User: The target is a GIY-YIG nuclease family protein from the Bacteroidota/Chlorobiota group.

Target sequence: MNFVYVLKSQQDGKRYIGLTNNLEKRLRQHNSGKVKSTKNRRPFSLVYYEEFEDRSEAAQREKFFKTGKGREFLNNKLMVL

Starting nanobody, numbered sequentially: QVQLQESGGGSVQAGGSLTLSCAASGYINDHFTMGWFRQAPGKENEGVAAILLHLSSTTYADSVKGRFTISRDNAKDTVYLRMNSLKPEDTAIYYCASRDIGDTSENSPIYWGQGTQVTVSS

Backbone model:
């Protein structure tokens, strides 16, 4: 199972979008400082995810969420704070 | 179909505490987000706190960070909002809301409770 996930940084309020096969482990890696790109933006909250059997579909969805239209989808989908 | 029932609202002096409850009935699973919104007189509805049931991951509005805590009862589909250090500006109708994030359709519904009044007097 492939997860496309969306985190929100409690430090800067901005999103991070990623792809993993183990959502719980990956969130722990982000929050423990093991991910260089997010180390200085901790802590993170998981705010959204989608599941995919096909990794290629997951990769396409991850790319979509990084576009302007993907941002609009997430703004509408999330219970925005 | 999800139905939401809030409870725990009331009146309190500034600096006081209140705990709101939201009981969900119907089909709820870990793909749901549950949260609290509030609407003060003459103001737009604003998000207060949310919890994604998967991993119990929480988010807060900046105005309530450090004062409010959202949590869930693992044995029931009940969500709590513990509100400490209440201020007059926290006075509002508080609504419980829920959404199935596993429904990836653009038109996926938000389920709303009927609201509970919180009044904070100076």
């Amino acid at each position: 199972m492939n997860f496309v996930y969306v985190l929100k940084s409690q430090q800067d309020g901005k999103r991070y979008i990623g792809l993993t096969n183990n959502l719980e482990k990956r969130l722990r890696q982000h929050n423990s400082g093991k991910v260089k790109s997010t180390k200085n933006r901790r802590p993170f909250s998981l705010v959204y995810y989608e599941e995919f059997e096909d990794r290629s579909e997951a990769a396409q969805r991850e790319k979509f969420f990084k576009t302007g239209k993907g941002r609009e989808f997430l703004n509408n989908k999330l219970m925005v704070l | 179909q999800v139905q939401l029932q809030e409870s725990g609202g009331g009146s309190v002096q500034a600096g006081g505490s209140l705990t709101l409850s939201c009981a969900a009935s119907g089909y709820i699973n870990d793909h749901f987000t549950m949260g609290w919104f509030r609407q003060a007189p003459g103001k737009e509805n604003e998000g207060v706190a949310a919890i994604l049931l998967h991993l119990s991951s929480t988010t807060y509005a900046d105005s309530v960070k450090g004062r409010f805590t959202i949590s869930r009862d693992n044995a029931k589909d009940t969500v709590y909002l513990r509100m400490n250090s209440l201020k007059p500006e926290d006075t509002a109708i508080y609504y419980c809301a829920s959404r199935d994030i596993g429904d990836t359709s653009e038109n996926s519904p938000i389920y709303w409770g009927q609201g509970t009044q919180v009044t904070v007097s100076s």

Reply: All structures and binding effects here are model predictions, so experiments might show something different.

User: Evaluate p.Thr58Val in the nanobody's CDR2: better binder, worse binder, or equivalent?

Reply: Predicted to be about equivalent, so the starting design remains the template. Both residues hydrogen-bond to target Ser45 through their backbone, which suggests the threonine hydroxyl is dispensable.

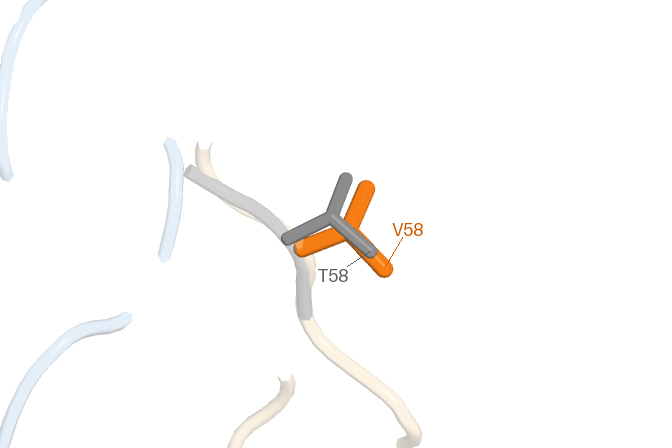
The p.Thr58Val site has no target residue close enough to draw; close-ups show old side chains gray, new ones orange and target residues blue. In every panel, a dashed line is a polar contact in that particular model; the description keeps to bonds found in a majority of the models.

User: Does p.Thr58Leu weaken or strengthen binding?

Reply: It greatly weakens predicted binding. The candidate cannot be placed reliably, leaving the bond to target Ser45 uncertain. Threonine and valine both branch next to the backbone, and may support its shape better than the longer leucine.

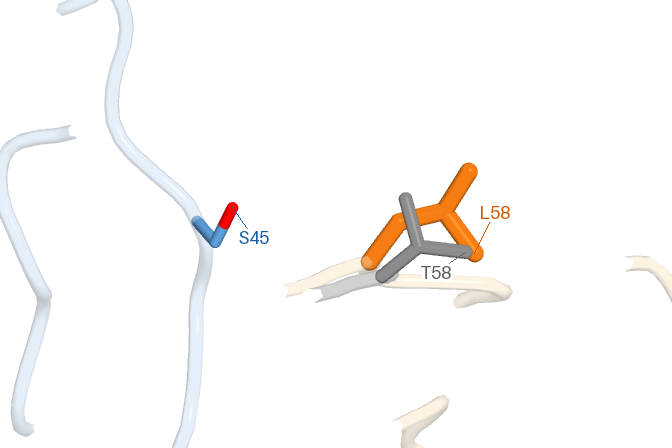
The p.Thr58Leu edit beside target Ser45.

User: Up, down, or flat: binding after p.Ser98Lys in CDR3?

Reply: Far down, in the prediction. Serine only grazes target Met79, and lysine yields no dependable binding geometry. A long, charged side chain may fit poorly beside that hydrophobic residue.

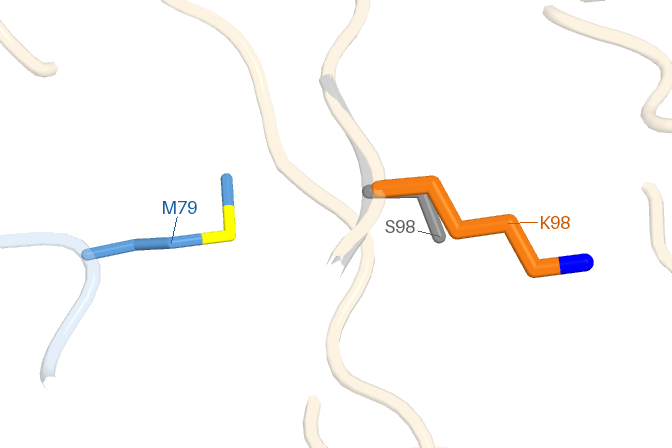
The p.Ser98Lys edit near target Met79, overlaid on the template's pose.

User: Is p.Thr59Trp in CDR2 better, worse, or equivalent?

Reply: Much worse, as modelled. Threonine rests against target Leu81, while the tryptophan candidate's placement is uncertain. The large ring system may need more room than this spot offers.

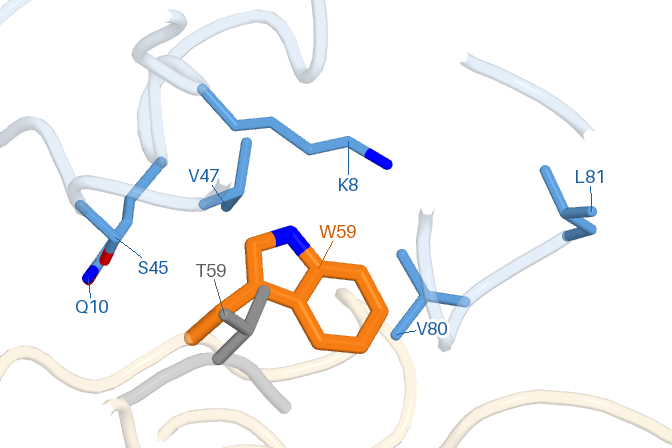
The p.Thr59Trp edit among target residues including Ser45, Val47, Val80 and Leu81.

User: Does p.Thr104Asn in CDR3 strengthen binding or weaken it?

Reply: It is expected to weaken it sharply. Threonine lies against target Glu50, but asparagine gives no trustworthy complex. Both are polar, so threonine's methyl group and branched shape may be what matter.

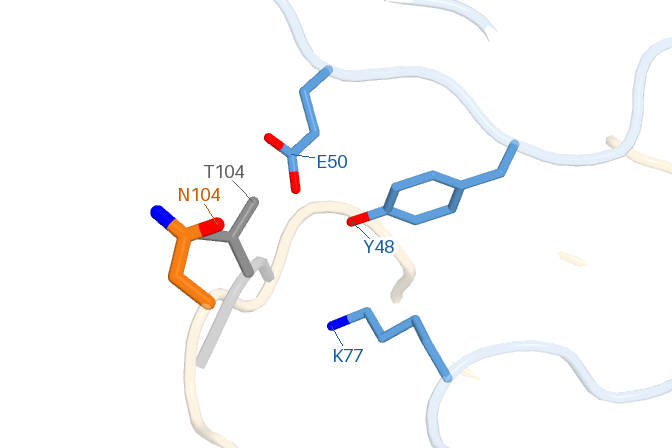
The p.Thr104Asn edit with target Tyr48, Glu50 and Lys77.

User: After p.Arg99Lys in CDR3, is binding up, down, or flat?

Reply: Predicted binding is down. Arginine hydrogen-bonds to the backbone of target Asn76 and Lys77, and leans on Lys77 despite their like charges. With lysine, the docking becomes uncertain. It keeps the charge but probably cannot reproduce the bonds of arginine's broad guanidinium group.

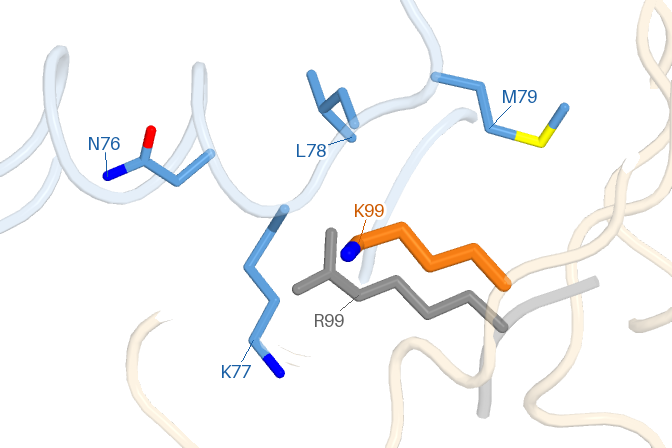
The p.Arg99Lys edit with target Asn76, Lys77, Leu78 and Met79.

User: Evaluate p.Asp103Glu in CDR3: better, worse, or equivalent?

Reply: A far worse binder, by prediction. Aspartate's backbone hydrogen-bonds to target Lys77, whereas glutamate leaves the complex poorly defined. A backbone bond alone doesn't explain that. The longer side chain might bring its charge too near target Glu50 and Glu51.

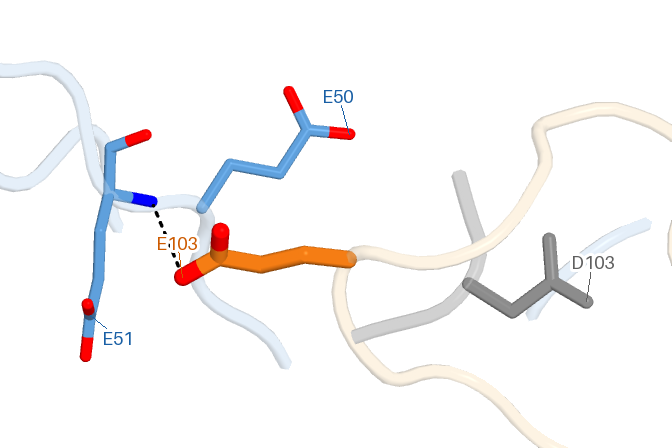
The p.Asp103Glu edit near target Glu50 and Glu51.

User: Does p.Ser108Gly in CDR3 weaken or strengthen binding?

Reply: It weakens computed binding greatly. Serine hydrogen-bonds to target Lys77, and the glycine candidate has no convincing placement. Losing the hydroxyl likely removes that bond, and glycine may also loosen the loop.

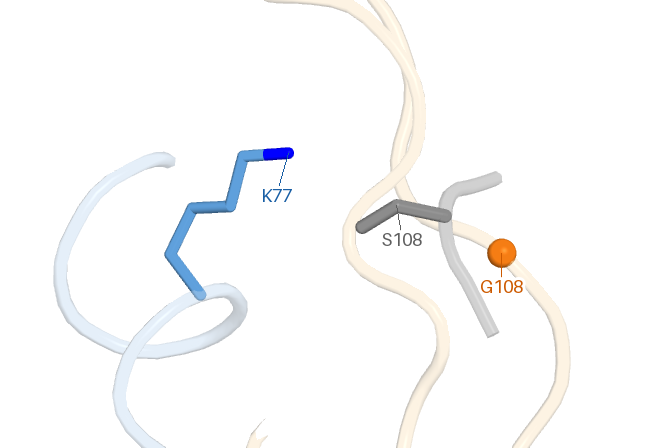
The p.Ser108Gly edit beside target Lys77.

User: Up, down, or flat with p.Ala97Ser, at the base of CDR3?

Reply: Steeply down, as predicted. Alanine just brushes target Met79, and with serine the binding arrangement is unclear. So faint a contact explains little, though a hydroxyl may be unwelcome in nonpolar surroundings.

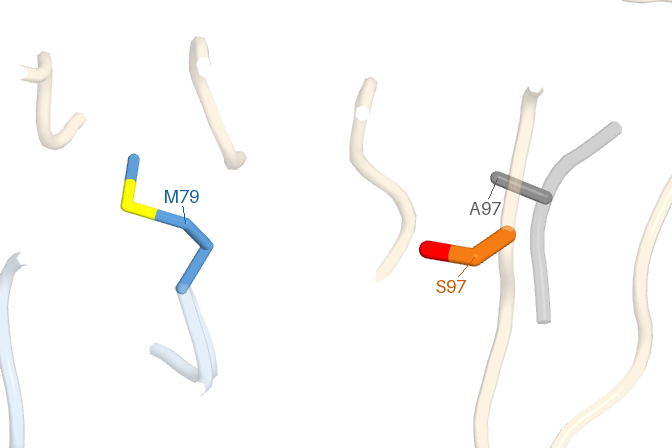
The p.Ala97Ser edit near target Met79.

User: Does p.Leu52Val in CDR2 make a better, worse, or equivalent binder?

Reply: A much worse one in the model. Leucine nestles against target Leu46, Val47 and Tyr49, while valine gives no reliable fit. It is also hydrophobic, but probably too short to cover that strand surface.

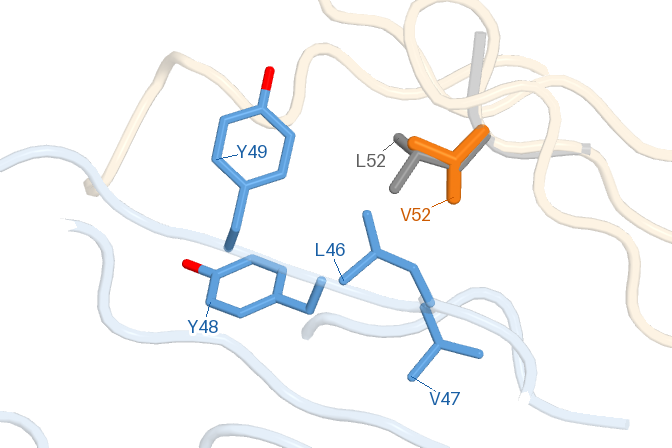
The p.Leu52Val edit by target Leu46, Val47, Tyr48 and Tyr49, overlaid on the template's pose.

User: Is binding weakened or strengthened by p.Arg99Glu?

Reply: Greatly weakened, the prediction says. Glutamate replaces arginine's like charge near target Lys77 with an opposite one, yet no credible complex emerges. It cannot donate arginine's hydrogen bonds to the target backbone, which seem to matter more than charge pairing.

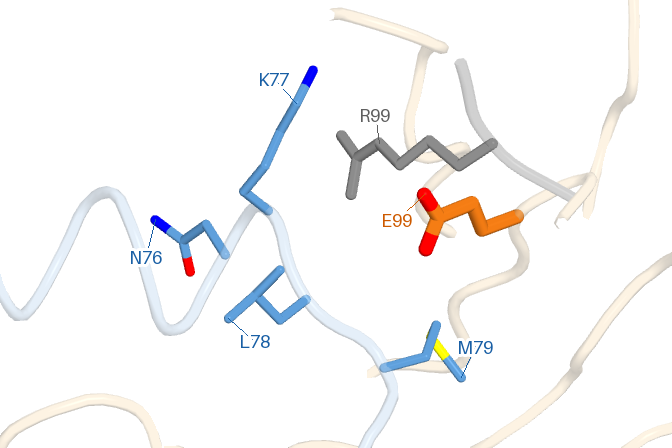
The p.Arg99Glu edit with target Asn76, Lys77, Leu78 and Met79.

User: Up, down, or flat: binding after p.Glu106Leu in CDR3?

Reply: Up, in the prediction, and this candidate becomes the template. Glutamate hardly reaches target Asn76, whereas leucine settles against target Phe73. Covering an aromatic ring on that helix with a nonpolar side chain plausibly accounts for the gain.

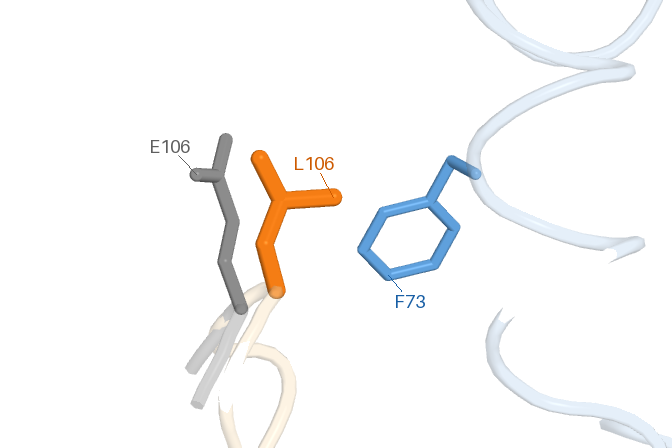
The p.Glu106Leu edit beside target Phe73.

User: Evaluate p.Leu55Ile in CDR2: better, worse, or equivalent?

Reply: Predicted to be worse, so the template keeps leucine. Leucine touches target Leu23 and Glu24, while isoleucine keeps Glu24 but trades Leu23 for Leu46. The two side chains are equal in size, so leucine's branching presumably suits this helix better.

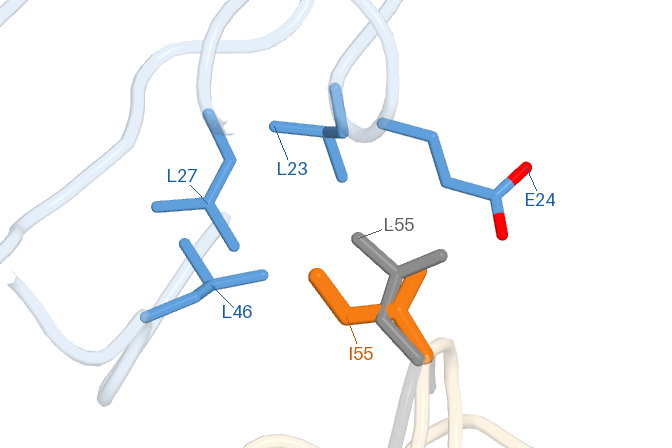
The p.Leu55Ile edit among target Leu23, Glu24, Leu27 and Leu46.

User: Does p.Ser105Phe in CDR3 weaken or strengthen binding?

Reply: It weakens modelled binding severely. Serine's backbone hydrogen-bonds to target Lys77, and the phenylalanine candidate's position is unresolved. A bulky ring may keep the loop from approaching closely enough.

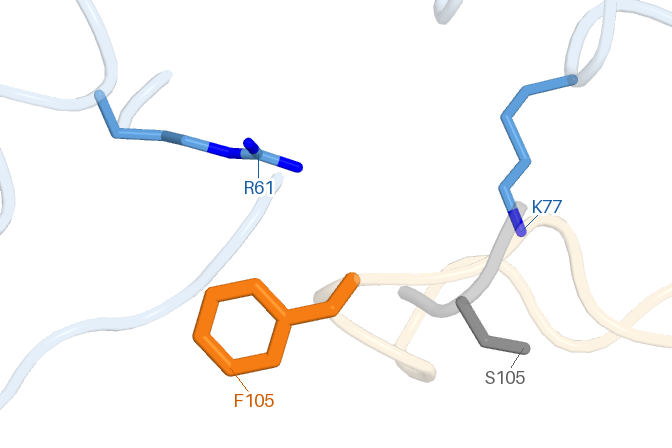
The p.Ser105Phe edit near target Arg61 and Lys77, overlaid on the template's pose.

User: With p.His31Lys in CDR1, is binding up, down, or flat?

Reply: Expected binding is up, and lysine joins Leu106 in the template. Histidine lies against target Tyr49 and hydrogen-bonds to target Glu51. Lysine preserves the tyrosine contact and forms a salt bridge with Glu51, likely benefiting from a full positive charge that histidine usually lacks.

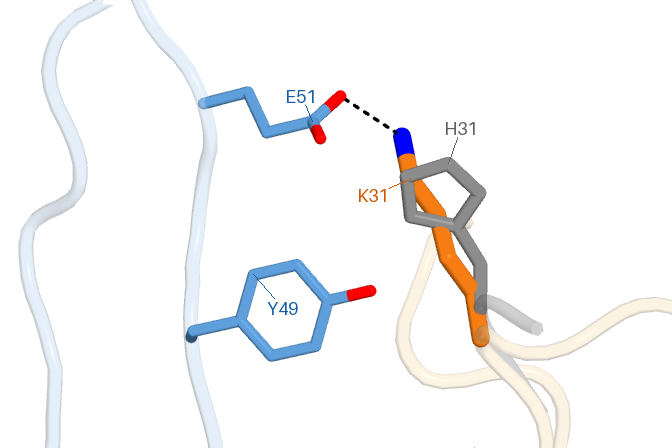
The p.His31Lys edit with target Tyr49 and Glu51.

User: Is p.His54Leu in CDR2 better, worse, or equivalent?

Reply: Better, as computed, so this edit also enters the template. Both side chains contact target Tyr49, so no new partner explains the gain. Leucine may simply match the hydrophobic surroundings better than polar histidine.

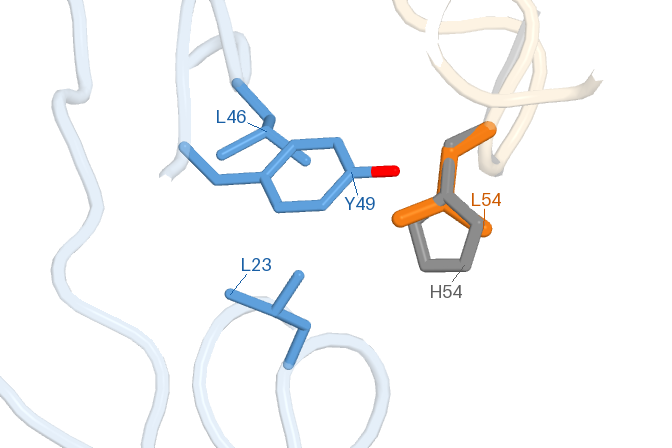
The p.His54Leu edit with target Leu23, Leu46 and Tyr49.

User: Does p.Arg99Ser strengthen or weaken binding?

Reply: It is predicted to weaken it greatly, so arginine stays. In this template, arginine bonds to the backbone of target Asn76 and rests on target Lys77. Serine leaves the docking in doubt and is probably too short for either contact. Together with lysine and glutamate, it suggests this position needs both reach and arginine's hydrogen-bonding geometry.

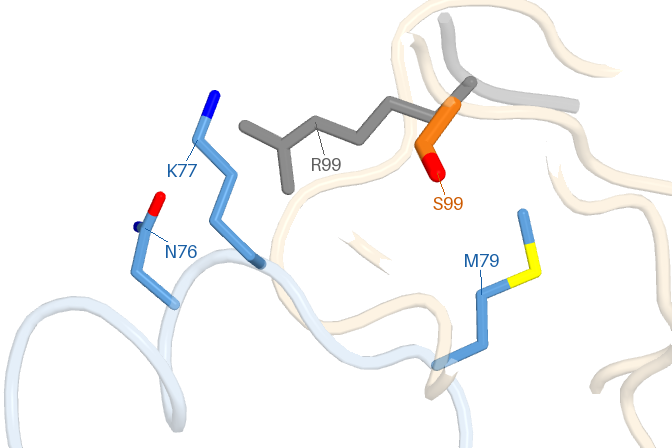
The p.Arg99Ser edit near target Asn76, Lys77 and Met79, overlaid on the template's pose.

User: Which design is best overall?

Reply: The template carrying p.Glu106Leu, p.His31Lys and p.His54Leu. Its predicted binding is far better than the starting design's, and its interface is modelled with confidence.

Final sequence: QVQLQESGGGSVQAGGSLTLSCAASGYINDKFTMGWFRQAPGKENEGVAAILLLLSSTTYADSVKGRFTISRDNAKDTVYLRMNSLKPEDTAIYYCASRDIGDTSLNSPIYWGQGTQVTVSS

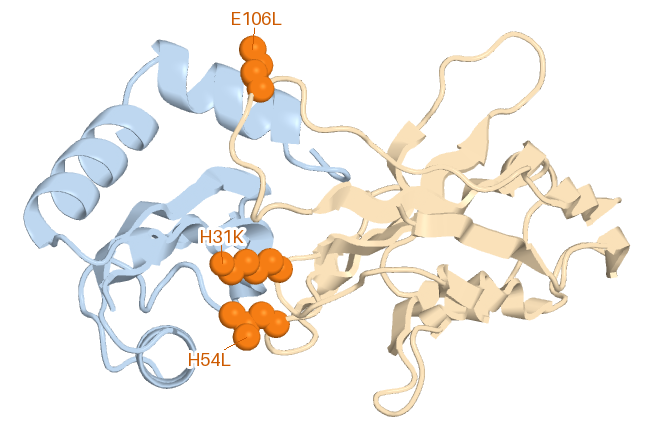
The final complex, with the target pale blue, the binder pale orange and side chains that differ from the start as orange spheres.

User: What does this target want from a binder?

Reply: Along the target strand from Ser45 to Glu51, the predictions favor hydrophobic cover from binder Leu52 and Leu54, plus Lys31 to pair with target Glu51. Binder position 58 bonds through its backbone and accepts threonine or valine, while Thr104 suits target Glu50. On the helices, they favor binder Leu55 against target Glu24 and Leu106 against target Phe73.

Around target Asn76 and Lys77, they favor hydrogen bonds from binder Arg99 and Ser108 and from the backbone of Asp103 and Ser105. Binder Ser57 and Ile101 also contact the strand, and Thr33, Phe37 and Ala50 meet target Met79, though their preferences are untested.

The predictions argue against replacing binder Arg99, shortening Leu52, stripping Ser108 of its hydroxyl, or enlarging the small residues at 58, 59, 97, 98 and 105. Even conservative swaps at 55, 103 and 104 fare poorly, so matching chemistry appears to need matching shape.